# Mutating a minibinder against a redoxin domain-containing protein

The starting design is a 69-residue minibinder that rests a strand, a helix and nearby loops against a redoxin domain-containing protein from Gammaproteobacteria. All structures and binding effects described here are computed, not measured.

Target sequence: MGDWKMVIVYRGEHCPLCTNYLNEIEKYKNDFIKLGIDIIAVSADDRAQVHEHSKKLSITYPIAHGMKAGHMMRLGLYISMPRVKPDGMSETDHVFSEPALFIINSEGRVQIIDISNAPFARPDINSILSGIKFIRENNYPIRGTYNVRLNYE

Starting design: DDDDFVALFEDDDGDGFYVDNPNAPPEANLRAAATLIGLFFGPDPDNPKYRKYKKKYEKKYKEYLERLQ

Predicted complex (target, then binder):
């Protein structure tokens, strides 16, 4: 059991790129364990959708469902309405979050954050592993914390 | 289902969520729920939703530990 967490927010079962990314993460599970990282995936899908999705997933880490728009807004995530596919069917039946990734340290603080508005440029897994290793080995501080409200007129 | 080790957080506002992967260890699913409670509702421990879900998590985790005895 790791003392840090990686939370993978994904679009849902309607997203083949998300499916591929979740399965690819599984291939690195032992590398994450060696760095003390527990992996969690989460989406806005309901339980039945995640059950059907599991037929395409080969993952052994926890998967959460039922994430709501309120959770997404609190986290600053990009939220999308489902699109109509070329066959005329909606891709899913609910609003959903576009992808994100949160690395949460042992103090419960976000150490690394990635938020995207599209599924095409997910974080490179080896880069994440190398970054976590560097941070933990060097006690690298949390960055991006300069909080100055900028007014313009 | 009582044998379902999924952390279920029903809520009058409809903002509950679930952690459910039968291919993951039951304790991992429970610990994941704690992580998401912190992410979704923290870092303010005085947030009423944070306290509510943390209490529900603690109850579920205690039940899990009792089943191991």
């Amino acid at each position: 059991m790791g003392d840090w967490k990686m939370v993978i927010v994904y679009r849902g079962e309607h997203c083949p790129l998300c499916t591929n990314y979740l399965n690819e993460i599984e291939k690195y599970k032992n590398d994450f364990i060696k760095l003390g990282i527990d992996i969690i995936a989460v989406s806005a899908d309901d339980r039945a959708q995640v059950h059907e999705h599991s037929k395409k997933l080969s993952i052994t880490y926890p998967i959460a469902h039922g994430m709501k728009a309120g959770h997404m807004m609190r986290l600053g995530l990009y939220i999308s309405m489902p699109r109509v596919k070329p066959d005329g069917m909606s891709e899913t039946d609910h609003v959903f979050s576009e992808p994100a990734l949160f690395i949460i340290n042992s103090e419960g603080r976000v150490q690394i954050i990635d938020i995207s508005n599209a599924p095409f440029a997910r974080p490179d897994i080896n880069s994440i592993l190398s970054g976590i290793k560097f941070i933990r080995e060097n006690n690298y501080p949390i960055r991006g914390t300069y909080n100055v409200r900028l007014n313009y007129e | 289902d009582d044998d379902d080790f999924v952390a279920l957080f029903e809520d009058d506002d409809g903002d509950g969520f679930y952690v459910d992967n039968p291919n993951a260890p039951p304790e991992a699913n429970l610990r994941a729920a704690a992580t998401l409670i912190g992410l979704f509702f923290g870092p303010d421990p005085d947030n009423p939703k944070y306290r509510k879900y943390k209490k529900k998590y603690e109850k579920k985790y205690k039940e899990y530990l009792e089943r191991l005895q």

Target residues are always labelled as such; all others belong to the binder. Along the strand, Tyr18 and Asp20 pair backbone to backbone with target His65 and Ile63. Just beyond it, Asn21 hydrogen-bonds to the backbone of target Ile59 and Tyr61. The first helix lays Ala32, Leu36, Leu39 and Phe40 across a largely hydrophobic surface that includes target Val7, Ile40, Pro62, Met67 and Leu75.

Each design is compared with the parent sequence, meaning the best one so far.

## Gly14 to Asp and Asn21 to Ile

Loop residue Gly14 only grazes target Lys68, while Asn21 supplements its hydrogen bonds by resting on target Pro62 and Ile63. This design ranks worse. Asp14 remains peripheral, and Ile21 retains only target Pro62. Isoleucine's side chain cannot hydrogen-bond, which probably loosens this loop.

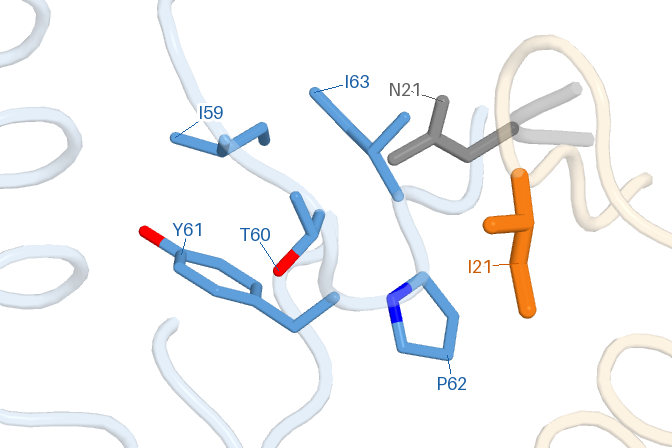
Asn21 to Ile beside target Ile59, Tyr61 and Pro62, with the old side chain gray, the new one orange and target residues blue. Each close-up shows one of several predicted models, with close polar atoms joined by dashes; the description keeps to bonds found in a majority of the models.

## Tyr18 to Thr and Asn23 to Lys

Tyr18 lies against target His65, and loop residue Asn23 brushes target Ile59 and Thr60. The pair scores above the parent sequence and is carried forward. Thr18 preserves tyrosine's contacts, Lys23 hydrogen-bonds to the backbone of target Leu57, and Val19 settles onto target Ala64. Threonine's preference for strands may help, though either mutation could be responsible.

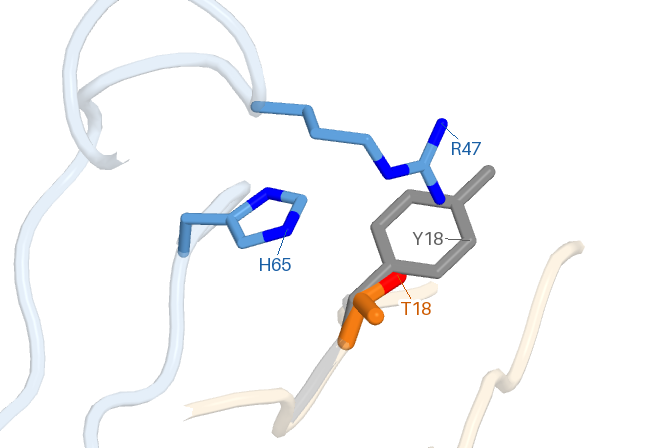
Tyr18 to Thr, with target Arg47 and His65.

## Val19 to Trp and Asn21 to Glu

Val19 rests on target Ala64, and Asn21 holds the neighboring target loop. The design ranks far worse, with no reliable placement on the target. Tryptophan may be too bulky, and glutamate cannot donate hydrogen bonds as asparagine's amide does.

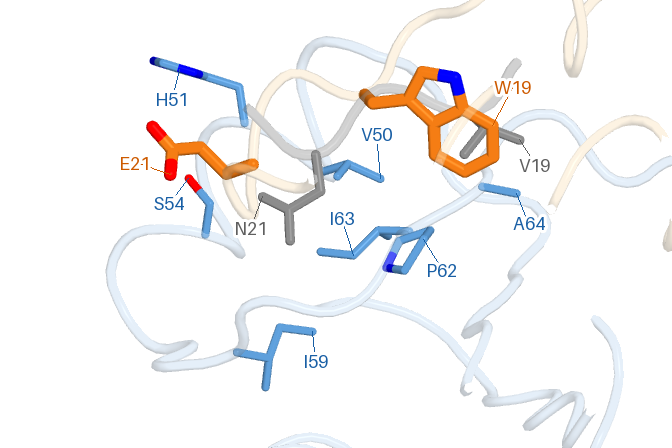
Val19 to Trp and Asn21 to Glu, overlaid on the parent pose near target Ile59, Pro62 and Ala64.

## Asn21 to Ala and Phe40 to Tyr

Asn21 bonds to the target backbone, while Phe40 contacts target Met67, His71 and Leu75. Together these mutations are predicted to be very damaging, and the binder's position becomes uncertain. Losing the amide is a plausible cause, as is pushing a hydroxyl into mostly nonpolar surroundings.

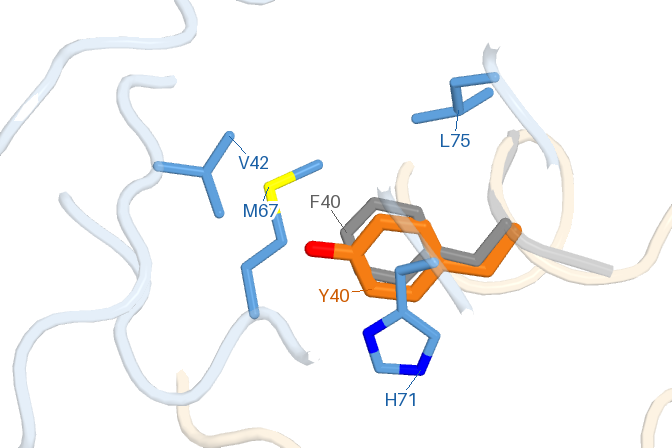
Phe40 to Tyr among target Val42, Met67, His71 and Leu75.

## Asp15 to Glu and Val19 to Ile

The loop backbone at Asp15 hydrogen-bonds to target His71, and Val19 touches target Ala64. The result scores below the parent sequence. Ile19 additionally reaches target Pro62, but Glu15 has no lasting contact and Gly16 loses its backbone bond to target Lys68. The loosened loop may outweigh the extra packing.

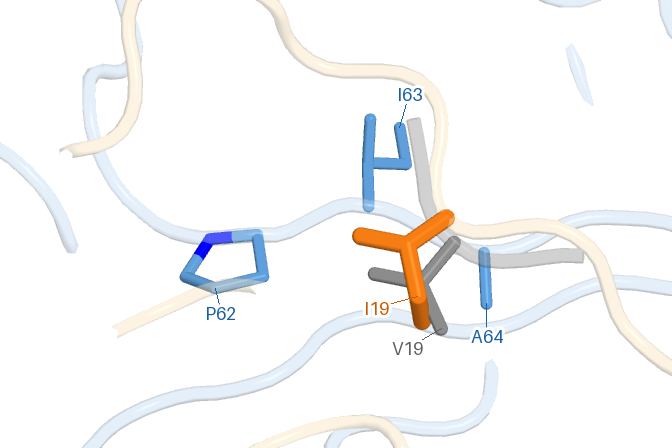
Val19 to Ile beside target Pro62, Ile63 and Ala64.

## Gly16 to Asn and Phe17 to Ser

Just before the strand, Gly16 bonds to target Lys68 and Phe17 skims target His65 and Gly66. This design ranks far worse and yields no trustworthy pose. The loop may need glycine's backbone freedom or phenylalanine's ring to hold its shape.

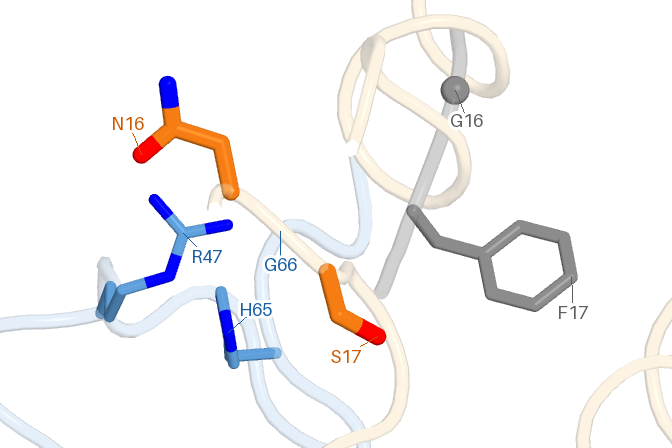
Gly16 to Asn and Phe17 to Ser, overlaid on the parent pose near target Arg47, His65 and Gly66.

## Glu10 to Gly and Asn47 to Pro

Both positions lie in loops: Glu10 has no persistent target partner, and Asn47 grazes target Arg74. The mutations are predicted to be very harmful. Neither new residue holds onto the target, so contacts do not explain this; altered backbone flexibility is one possibility.

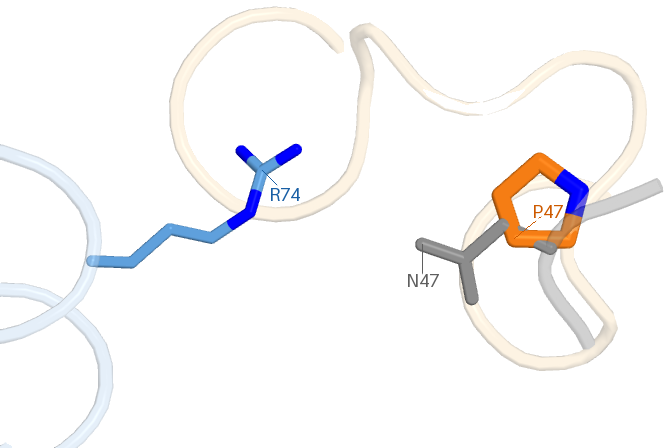
Asn47 to Pro, with target Arg74.

## Asp20 to Ser and Ala32 to Tyr

Besides its strand pairing, Asp20 forms a salt bridge with target Arg47 and a hydrogen bond with target His65. Ala32 sits against target Ile40 and Pro62. The design scores far below the parent sequence, without a dependable pose. Serine gives up the charge, and tyrosine may wedge the helix away.

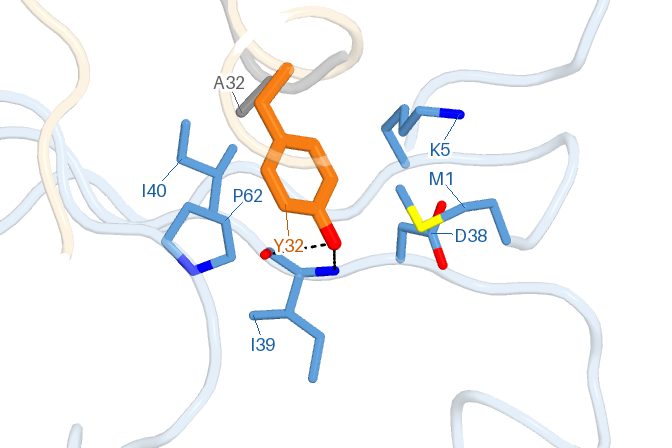
Ala32 to Tyr near target Lys5, Ile40 and Pro62.

## Pro25 to Ser and Lys54 to Met

Loop residue Pro25 lightly touches target Thr60, while Lys54, in the second helix, has no stable contact. This design ranks better and becomes the parent sequence. Neither new residue engages the target, although Lys23 now leans on target Thr60. The benefit may be indirect, perhaps through a relaxed loop.

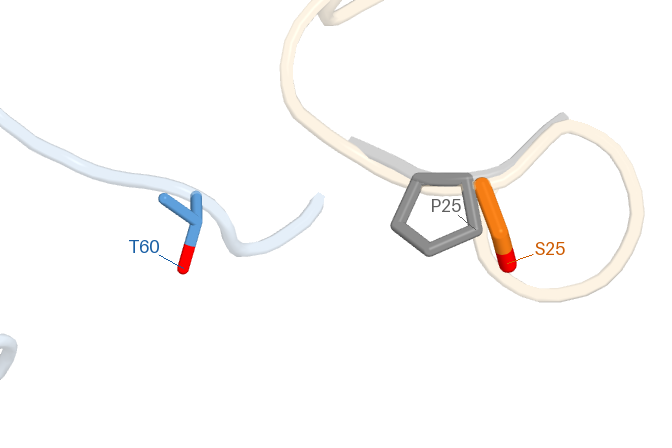
Pro25 to Ser, with target Thr60.

## Gly16 to Met and Ala32 to Val

Gly16 now only brushes target Gly66 and Lys68, and Ala32 still meets target Ile40 and Pro62. The pair is predicted to destabilize the complex greatly. Met16 makes little contact. Val32 keeps alanine's partners, but Val19, Asn21 and Leu36 each lose some packing. Extra bulk at either position may unseat the surrounding interface.

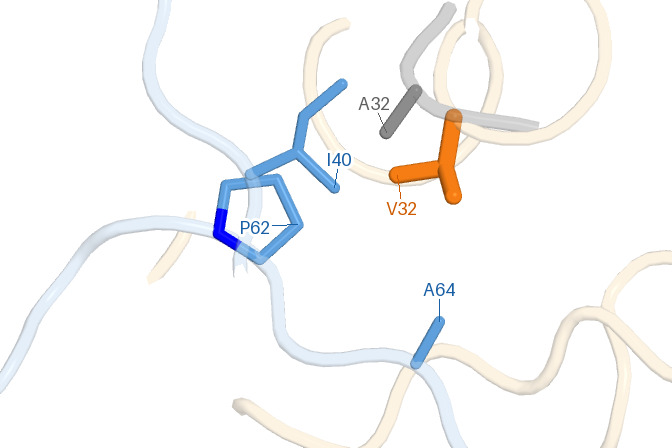
Ala32 to Val against target Ile40, Pro62 and Ala64.

## Phe5 to Ile and Phe40 to Leu

Phe5, near the amino terminus, has no lasting target contact; Phe40 lies against target Met67, His71 and Leu75. The design ranks worse. Leu40 misses target Met67, and Phe41 slips off target His71. Thinner packing could matter, but so could an effect of Ile5 on the binder's own fold.

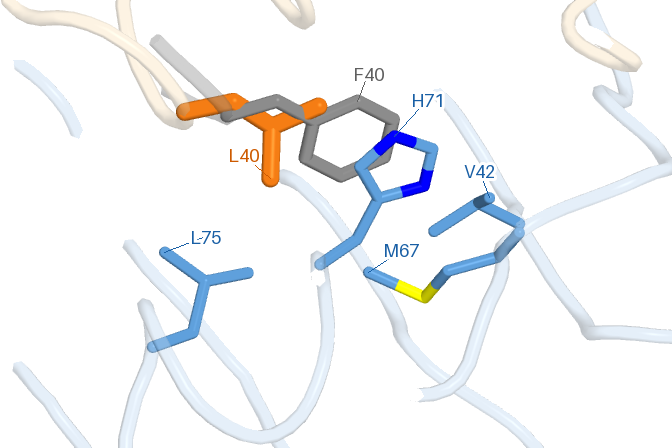
Phe40 to Leu among target Val42, Met67, His71 and Leu75.

## Phe17 to Met and Ala24 to Glu

Phe17 skims target His65 and Gly66, while loop residue Ala24 nestles against target Tyr61 and Pro62. This combination scores far below the parent sequence. Met17 packs more extensively and Glu24 forms a salt bridge with target Lys29, yet Val19 leaves target Ala64 and Asn21 shifts off target Pro62 and Ile63. The new contacts apparently cannot repay that disturbance.

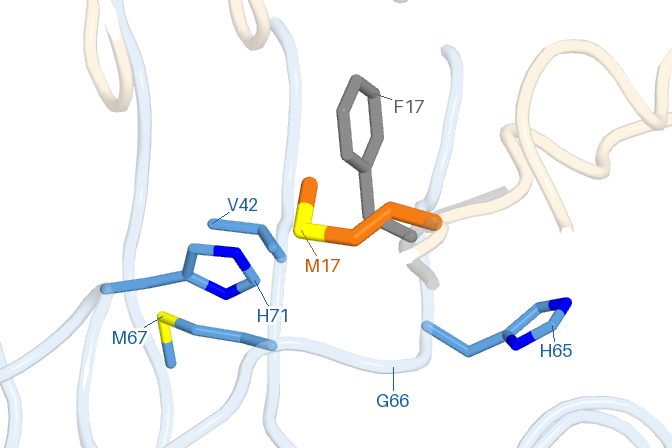
Phe17 to Met beside target His65, Gly66, Met67 and His71.

## Leu36 to Met and Phe41 to Tyr

On the first helix, Leu36 covers target Val7, Ile40 and Val42, and Phe41 touches target His71. The mutations are predicted to be tolerated, ranking about level, so the parent sequence stays. Met36 covers the same residues, while Tyr41 gains a hydrogen bond to target His71 and loses a backbone bond to target Arg74. Similar chemistry probably preserves the fit.

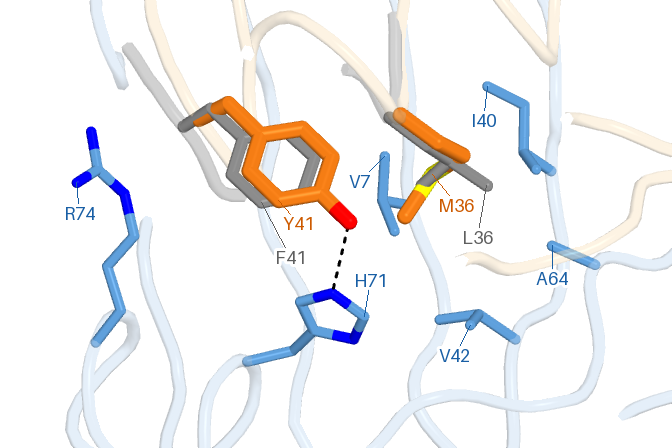
Leu36 to Met and Phe41 to Tyr, with target Val7, Ile40, Val42 and His71.

## Leu36 to Tyr and Phe40 to Val

Leu36 and Phe40, a helical turn apart, span the surface from target Val7 to target Leu75. Changing both is predicted to be harmful. Tyr36 leaves target Val7 and Ile40 for target Met67 and His71, while Val40 loses target Met67 and Leu75. The hydrophobic patch is probably less well covered.

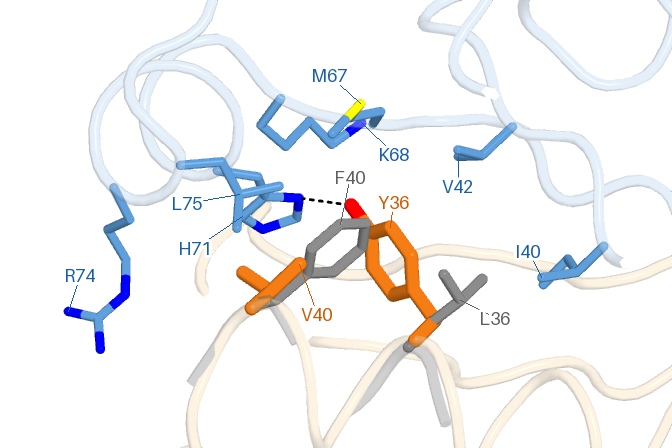
Leu36 to Tyr and Phe40 to Val near target Val42, Met67, His71 and Leu75.

## Asp15 to Glu and Lys23 to Glu

In this parent sequence, Asp15 grazes target Lys68 and Lys23 rests on target Thr60. The design ranks worse. Glu15 stays marginal, Glu23 scarcely reaches the target, and Leu36 loses target Val42. Lysine's longer nonpolar stem may pack better, although Glu15 also appeared in an earlier setback.

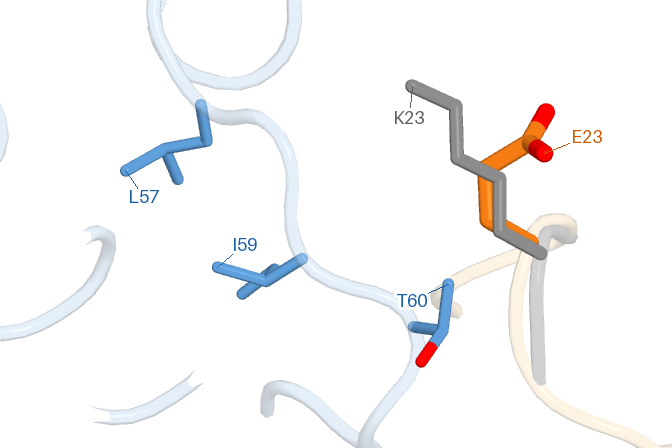
Lys23 to Glu beside target Leu57, Ile59 and Thr60.

## Pro43 to Lys and Asp46 to Lys

In the loop after the first helix, Pro43 brushes target Arg74 and Asp46 has no regular partner. The pair is predicted to be advantageous and is kept. Lys43 merely grazes target Gly108, Lys46 makes no lasting contact, and Gly42 loses its backbone bond to target Arg74. These contacts leave the gain unexplained.

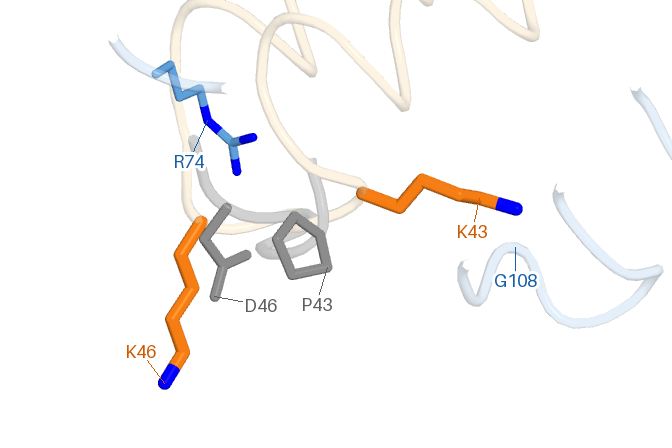
Pro43 to Lys and Asp46 to Lys, with target Arg74 and Gly108.

## Leu8 to Asn and Phe40 to Leu

Loop residue Leu8 does not engage the target, while Phe40 still meets target Met67, His71 and Leu75. This design scores above the parent sequence and replaces it. Leu40 retains target Met67 and His71, and Glu10 gains a salt bridge with target Lys68. Because Leu40 ranked worse alongside Ile5, its context seems to matter; Asn8 may help position Glu10.

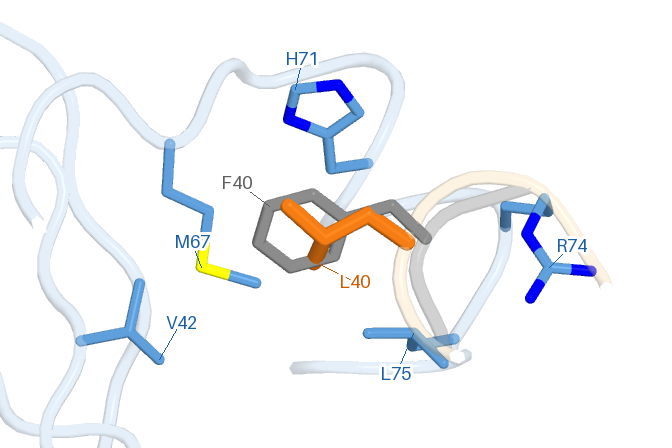
Phe40 to Leu beside target Met67, His71, Arg74 and Leu75.

## Glu10 to Thr and Asp12 to Glu

Glu10 now pairs with target Lys68, whereas its loop neighbor Asp12 has no consistent contact. The mutations are predicted to destabilize the complex. Neither new residue engages the target, making the lost salt bridge a likely contributor, though Glu10 may also shape the loop.

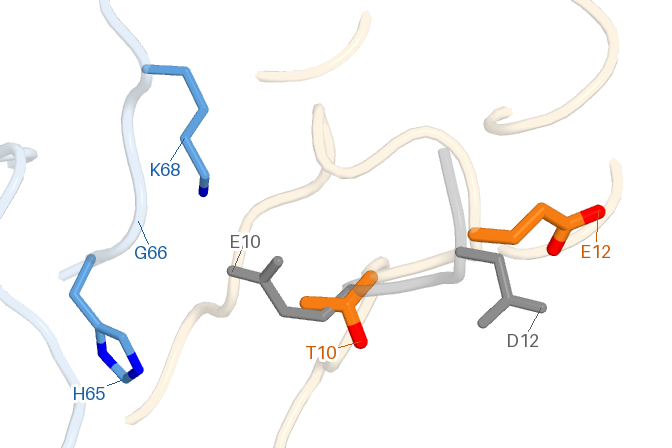
Glu10 to Thr and Asp12 to Glu near target His65, Gly66 and Lys68.

## What the predictions favor

The best design ranks far better than the start, and its interface is modelled with confidence. It carries Leu8 to Asn, Tyr18 to Thr, Asn23 to Lys, Pro25 to Ser, Phe40 to Leu, Pro43 to Lys, Asp46 to Lys and Lys54 to Met.

Final design: DDDDFVANFEDDDGDGFTVDNPKASPEANLRAAATLIGLLFGKDPKNPKYRKYMKKYEKKYKEYLERLQ

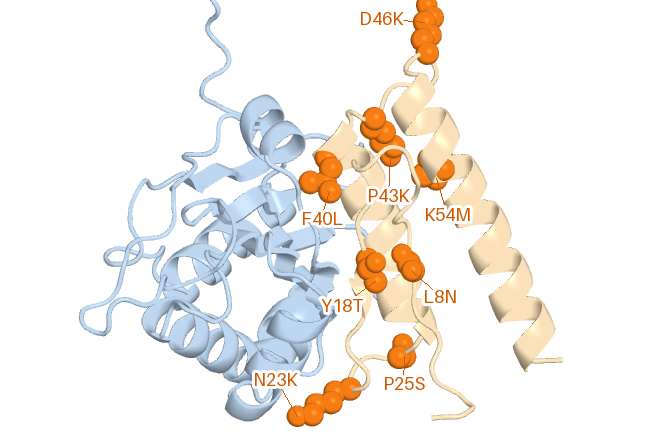
The final complex, with the target pale blue, the binder pale orange and side chains that differ from the start as orange spheres.

Because mutations came in pairs, preferences at single positions remain inferences. The predictions favor a strand that pairs with target Ile63 and His65, using compact side chains such as Thr18, Val19 and Asp20. Around it, they favor glycine at 16, asparagine at 21 to bond with the target backbone, and a small residue at 24. At the edges, Lys23 can rest on target Thr60 and Glu10 can pair with target Lys68.

On the helix, they favor alanine at 32, leucine or methionine at 36, and hydrophobic coverage from Leu39 and from leucine or phenylalanine at 40. Position 41 accepts phenylalanine or tyrosine against target His71.

The predictions disfavor enlarging positions 16, 19 or 32, removing the amide at 21, and gaining new contacts at the expense of the packing around target Pro62, Ile63 and Ala64.